Researcher: The surface this antibody Fv covers is a mostly helical patch on a type II toxin-antitoxin system RelE/ParE family toxin.

The target sequence is: MPNVKWTNKAQKQLRNIDSGDIEHVYEEGNALKNFPNVKKDIKALKGKGRKYRLRVGNYRLIFAWVKGDPVIIQIQAVLRRTSRTY

The starting design is: VH: EVQLVESGAEVKKPGSSVKVSCKASGYTADVKSLHWVRQAPGQGLEWMGGILLDISFAYYAQKFQGRVTITADESTSTAYMELSSLRSEDTAVYYCARLVTGDARAFDVWGQGTTVTVSS VL: QSALTQPASVSGSLGQSVTISCTGTSSDGGDLKYVSWYQQHPGKAPNLMIYESNRGSGVSNRFSGSKSGNTASLTISGLQAEDEADYYCSSLMKKDALVFGGGTKLTVL

Predicted structure:
Amino acid sequence: MPNVKWTNKAQKQLRNIDSGDIEHVYEEGNALKNFPNVKKDIKALKGKGRKYRLRVGNYRLIFAWVKGDPVIIQIQAVLRRTSRTY
Amino acid sequence: EVQLVESGAEVKKPGSSVKVSCKASGYTADVKSLHWVRQAPGQGLEWMGGILLDISFAYYAQKFQGRVTITADESTSTAYMELSSLRSEDTAVYYCARLVTGDARAFDVWGQGTTVTVSS
Amino acid sequence: QSALTQPASVSGSLGQSVTISCTGTSSDGGDLKYVSWYQQHPGKAPNLMIYESNRGSGVSNRFSGSKSGNTASLTISGLQAEDEADYYCSSLMKKDALVFGGGTKLTVL
């Protein structure tokens, strides 16, 4: 079973989202411990190797699959959707 | 079921600090975070901040940024809130609470409150 | 001053219905999100009554919540003496923080 880890950059970005959404976004990112066996809005990022985007409401989580035993799912960024949010 | 038990009442002088604890018991697997909400005498409720217990990730209301530090000991399901540079207007009851998330944002379990009195 | 406005007090007679309003300011933008309601008796911690479309644990079906635009309402039917308390709404402000209303004292006549 993969371990989910949050980079310092991702944690800093998580700290700056709407405070009411922090726990939900954190929970959704941690559910990637079951990746790829998850029913979530995930897309692979073209030309980026083993990088993916998980959509959570108005946010995107950028994560990487990191080879190991166990595999590490690394949350690298927490971004707000650009076209619909100021 | 989950219970939250807070530390006892405090009397403090202006300029000092206070540290309040909140211990979760019962089915603590359902306690992912703990939050503080304060209430001054005759006033309403005010969210101060919270902490994700498993990674000790604290975040704060902007009003309290710089004066509040929230820490946790996940092994005991306990969080601590420290408020520094106390003034008389910090006299209040300090509640800890569990935040329900997902399709809701609500505090469904509350501690009994810690009364902090700031006086000369 | 809170970004959520509640009347300072409301009253109703035993067996009647009352409604407590909670209104966001226009400067916070659109509709209220994630509205919840808390009851607080003197000397006690707040108790969750309503969150979104649900009642809190053990809460009577005499309590119901509704929302239209930037106004939410708590309705208490069949008023009983123990309903006399302070009531607070809360809402997520999209870009800011979780906010509570100023509170409403309910008196049962």

Modeller: The patch runs from Gln11 to Asn30. Target residues have no prefix, while H: and L: mark the antibody's heavy and light chains, each numbered sequentially. All structures and shifts in binding here are computed, and none has been checked by experiment.

Researcher: What does the first step, H:Phe57Ser + L:Asp96Tyr, do?

Modeller: It is expected to reduce affinity, so the start remains the working design. In CDR-H2, H:Phe57 lies against Gln11, Leu14, Arg15 and Ile22. Serine reaches only Arg15, and the neighbouring H:Ala58 loses its backbone hydrogen bond to that residue. L:Tyr96 gives up just a faint contact with Ser19. The missing ring is the likelier cause, though the pair does not isolate it.

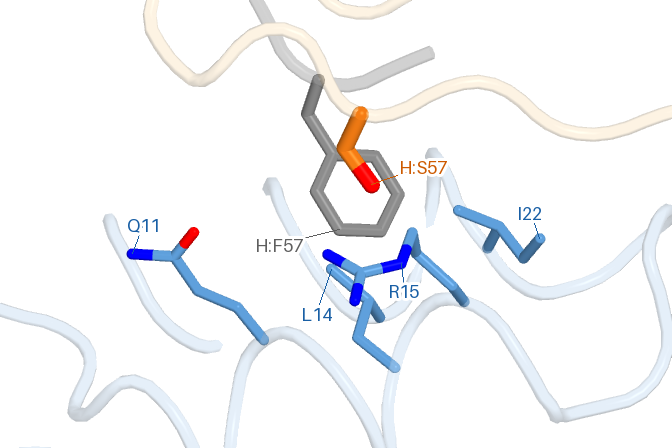
H:Phe57Ser beside Gln11, Leu14, Arg15 and Ile22, with the old side chain gray, the new one orange and target residues blue. Here and below, any dashes link polar atoms that lie close in one sampled model; the text counts only contacts that most of the models share.

Researcher: And H:Thr101Val + H:Gly102Ser?

Modeller: Predicted affinity is about the same, and neither mutation is kept. In CDR-H3, threonine touches Glu23 and hydrogen-bonds to Glu27. Valine lacks the hydroxyl but rests against Glu23, His24 and Glu27, while the new serine grazes Glu27. These small losses and gains may matter little.

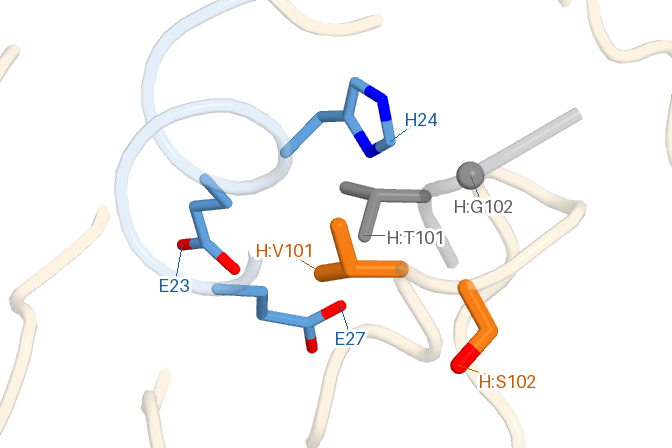
H:Thr101Val + H:Gly102Ser with Glu23, His24 and Glu27.

Researcher: What about H:Ala29Ser?

Modeller: It is expected to leave affinity essentially unchanged. Neither side chain at this CDR-H1 position has a lasting contact with the target, so the added hydroxyl presumably has nothing to engage. Alanine stays.

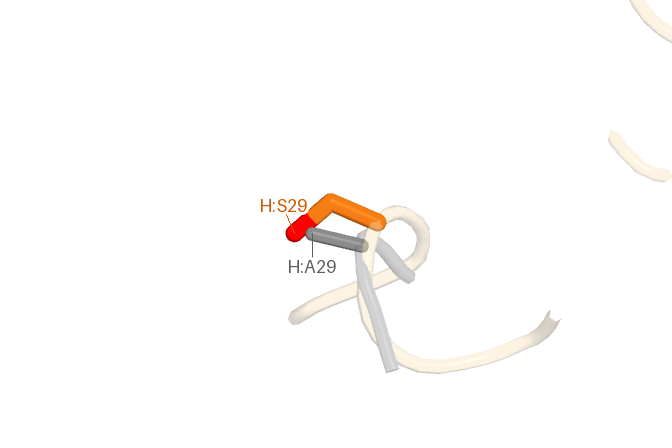
H:Ala29Ser, with no target residue near enough to draw.

Researcher: How does H:Ile55Tyr fare?

Modeller: Reduced affinity is expected, so it is dropped. Tyrosine keeps isoleucine's contact with Tyr26 and reaches Asn30 too, but the hydrogen bonds from H:Asp54 to Tyr26 and from H:Thr101 to Glu27 disappear. The bulky ring may nudge those partners out of alignment.

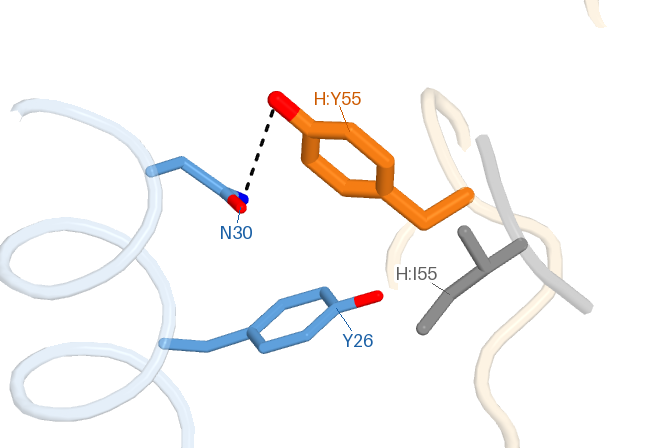
H:Ile55Tyr beside Tyr26 and Asn30.

Researcher: What happens with L:Met93Ala?

Modeller: This mutation is expected to enhance affinity, and it enters the working design. Methionine has no stable target contact, whereas with alanine this part of CDR-L3 hydrogen-bonds to Gly20, backbone to backbone. A smaller side chain probably lets the loop settle against the glycine, which leaves room for a close approach.

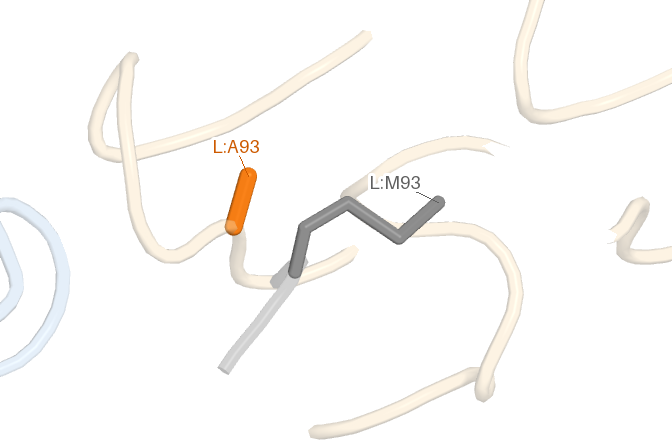
L:Met93Ala, with no target residue within drawing range.

Researcher: And H:Asp54Glu?

Modeller: Enhanced affinity is expected, and glutamate is carried forward. Both acids hydrogen-bond to Tyr26, and glutamate actually loses aspartate's packing against it. The extra methylene might allow a better bond geometry, but the contacts alone do not explain the gain.

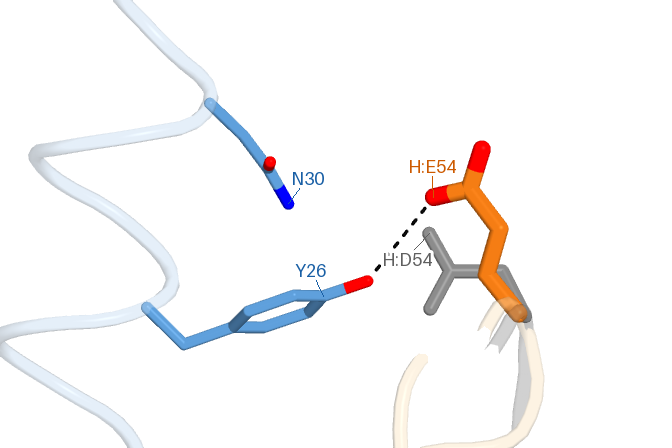
H:Asp54Glu near Tyr26 and Asn30.

Researcher: What does H:Ala58Tyr do?

Modeller: It is expected to reduce affinity sharply, so alanine stays. The backbone bond to Arg15 survives, and L:Lys33 gains a salt bridge with Asp21, but H:Phe57 comes away from Gln11. Extra bulk may distort CDR-H2, although these changes hardly account for so large a drop.

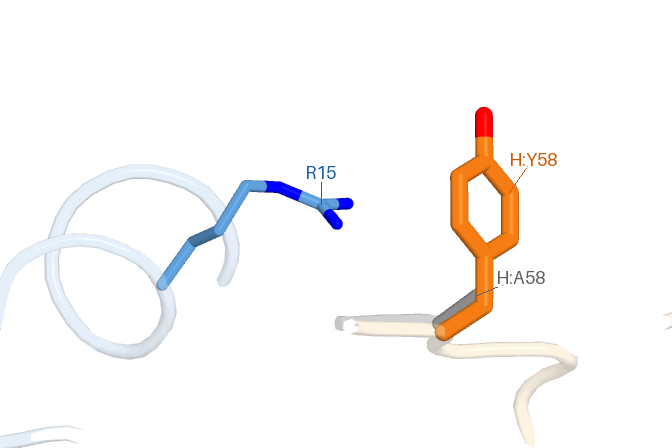
H:Ala58Tyr next to Arg15.

Researcher: How about L:Ala97Glu?

Modeller: A large reduction in affinity is expected, and the mutation is set aside. Alanine sits against Ser19 and hydrogen-bonds to it through the backbone, while glutamate only brushes it. H:Tyr59 gains contact with Ser19 but loses its hydrogen bond to Glu23, and the bonds from H:Thr101 to Glu27 and L:Ala93 to Gly20 also go. A longer, charged side chain seems to fit poorly here.

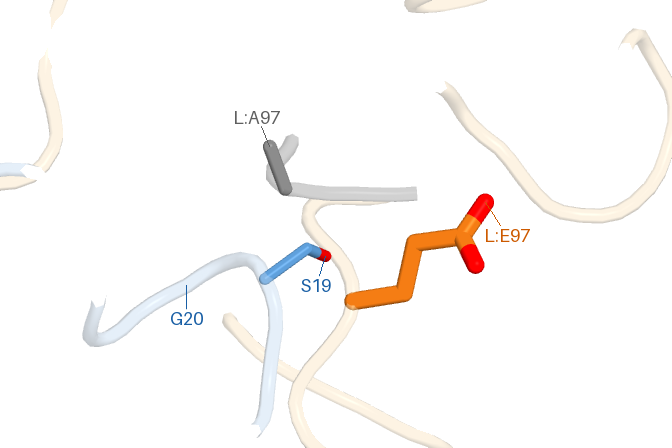
L:Ala97Glu with Ser19 and Gly20.

Researcher: What comes of H:Tyr59Phe + L:Lys94Ser?

Modeller: Together they are expected to reduce affinity greatly, and neither is kept. Phenylalanine still meets Ile22 but has no hydroxyl to bond with Glu23. Serine trades lysine's packing against Asp18 and backbone bond with Ser19 for glancing contacts with Asp18 and Gly20. L:Ala93 and L:Ala97 lose their backbone bonds to the target, though L:Lys95 gains one to Ser19. Either mutation, or both, could be responsible.

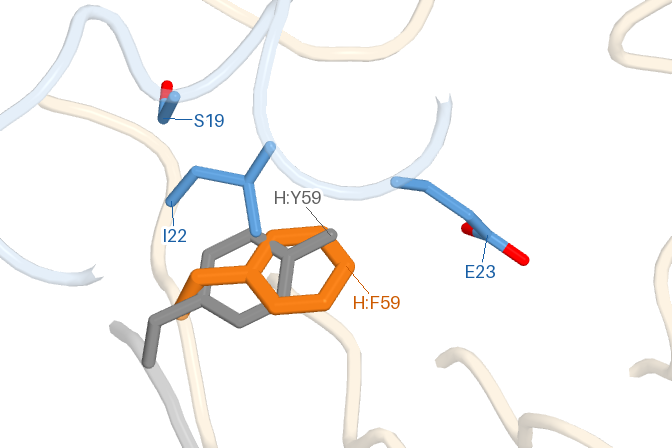
H:Tyr59Phe beside Ser19, Ile22 and Glu23.

Researcher: And H:Leu52Val?

Modeller: Predicted affinity falls steeply, so leucine remains. Both residues touch Glu23 and Tyr26, but the surroundings shift. H:Phe57 loses Gln11 and H:Gly102 loses its backbone bond to Glu27, while H:Tyr59 and L:Lys95 gain contacts. The shorter, beta-branched valine may make the interface rearrange to reach the same partners.

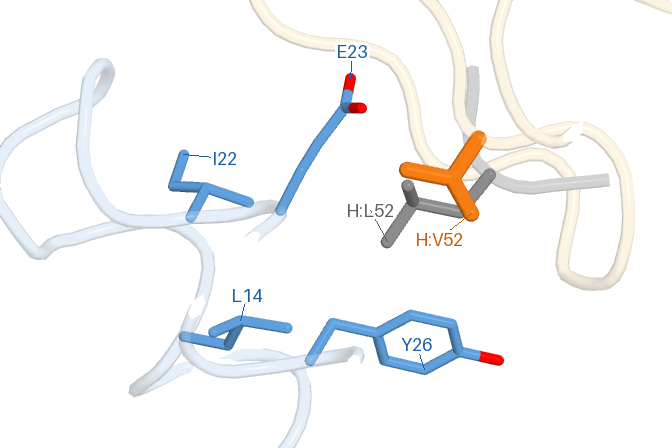
H:Leu52Val among Leu14, Ile22, Glu23 and Tyr26.

Researcher: What does H:Thr101Val do on its own?

Modeller: No appreciable change in affinity is expected, and the working design keeps threonine. Its hydrogen bond and packing with Glu27 give way to a marginal contact. As in the earlier pair, the bond seems dispensable, perhaps because water can satisfy the carboxylate instead.

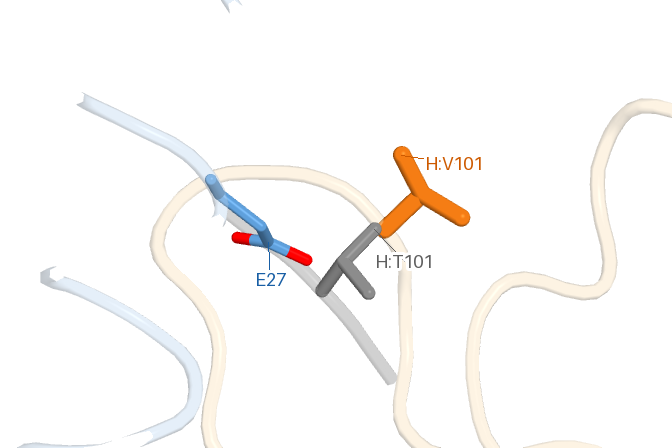
H:Thr101Val next to Glu27.

Researcher: What about L:Lys94Asn?

Modeller: That step is expected to reduce affinity and is not retained. Asparagine only skims Asp18, Ser19 and Gly20, where lysine lies against Asp18 and shares a backbone bond with Ser19. L:Ala93 loses its bond to Gly20, although H:Tyr59 and L:Lys95 gain contacts. The pattern resembles serine's, suggesting that a long, positive side chain near Asp18 helps seat the loop.

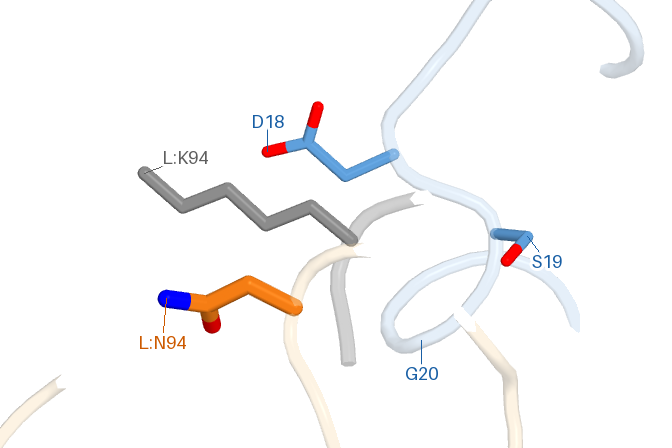
L:Lys94Asn with Asp18, Ser19 and Gly20.

Researcher: How does H:Ser33Arg + L:Gly29Val fare?

Modeller: The pair is expected to enhance affinity, and both join the working design. In CDR-H1, serine's hydrogen bond to Glu23 becomes a salt bridge, with arginine lying along Glu23 and Tyr26. H:Arg105 now touches Glu23 and forms a salt bridge with Glu27, while H:His35 and H:Leu52 let go of Glu23. The backbone bond to Gly20 passes from L:Ala93 to L:Lys94. Neither L:Gly29 nor L:Val29 holds a target contact, so charge pairing is a plausible explanation, but the mutations' separate effects are unknown.

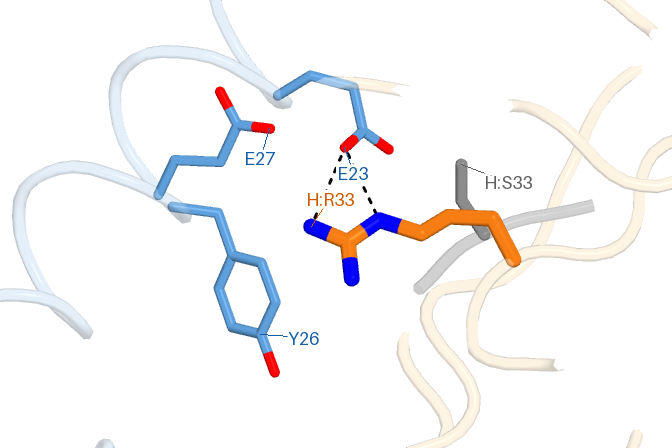
H:Ser33Arg beside Glu23, Tyr26 and Glu27.

Researcher: And H:Tyr59Gly?

Modeller: Much lower affinity is expected, so tyrosine stays. Glycine offers nothing in place of the ring against Ile22. H:Arg33 switches its salt bridge from Glu23 to Glu27 and H:Phe57 loses Gln11, while H:His35 and H:Glu54 pick up contacts. The ring probably both covers Ile22 and supports the surrounding interface.

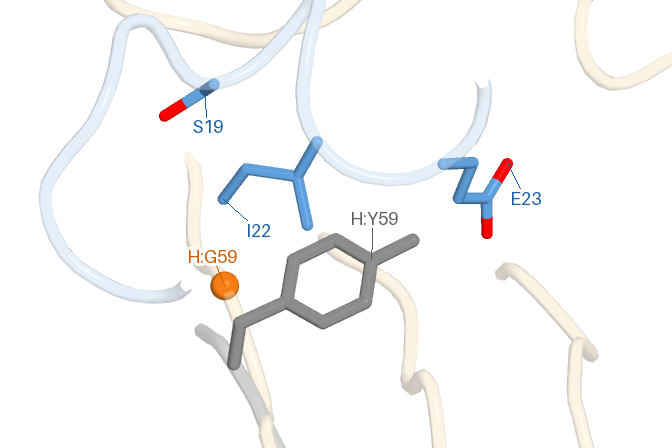
H:Tyr59Gly near Ser19, Ile22 and Glu23.

Researcher: What happens with H:Ile55Val?

Modeller: It is expected to reduce affinity substantially and is discarded. In this working design isoleucine spans Gln11 and Tyr26, whereas valine reaches only Tyr26. H:Arg33 also loses Tyr26, though L:Ala93 regains its bond to Gly20. With tyrosine disfavored too, the site appears to need a closely matched size and shape.

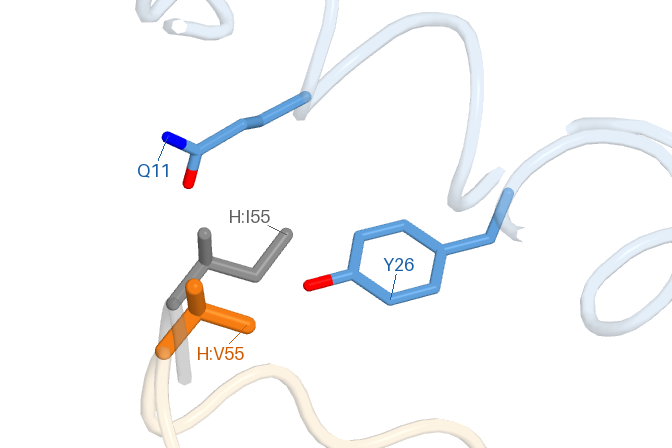
H:Ile55Val with Gln11 and Tyr26.

Researcher: Which variant ranks highest overall?

Modeller: The one carrying H:Ser33Arg + H:Asp54Glu + L:Gly29Val + L:Met93Ala. It is expected to have far higher affinity than the start, and its interface is modelled with confidence.

Its sequence is: VH: EVQLVESGAEVKKPGSSVKVSCKASGYTADVKRLHWVRQAPGQGLEWMGGILLEISFAYYAQKFQGRVTITADESTSTAYMELSSLRSEDTAVYYCARLVTGDARAFDVWGQGTTVTVSS VL: QSALTQPASVSGSLGQSVTISCTGTSSDVGDLKYVSWYQQHPGKAPNLMIYESNRGSGVSNRFSGSKSGNTASLTISGLQAEDEADYYCSSLAKKDALVFGGGTKLTVL

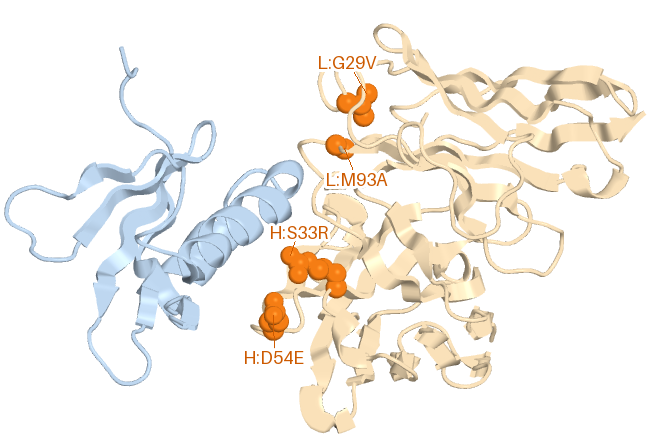
The whole final complex, with the target pale blue, the binder pale orange and side chains that differ from the start as orange spheres.

Researcher: What does this target want from a binder?

Modeller: The predictions favor a closely fitted hydrophobic CDR-H2. That means rings at H:Phe57 and H:Tyr59, together covering Gln11, Leu14, Arg15 and Ile22, with H:Leu52 and H:Ile55 against Tyr26 and H:Glu54 hydrogen-bonding to it. Positive charge from H:Arg33 and H:Arg105 appears to suit Glu23 and Glu27, though that evidence comes from a paired step. Along Asp18 to Gly20, the predictions favor backbone bonds from CDR-L3, with small residues at L:Ala93 and L:Ala97 and the long L:Lys94.

Valine is tolerated at H:Thr101, and serine at H:Ala29. The changes to avoid, on these predictions, are shortening the hydrophobic CDR-H2 side chains, putting a bulky ring at H:Ile55 or H:Ala58, shortening L:Lys94 and placing glutamate at L:Ala97.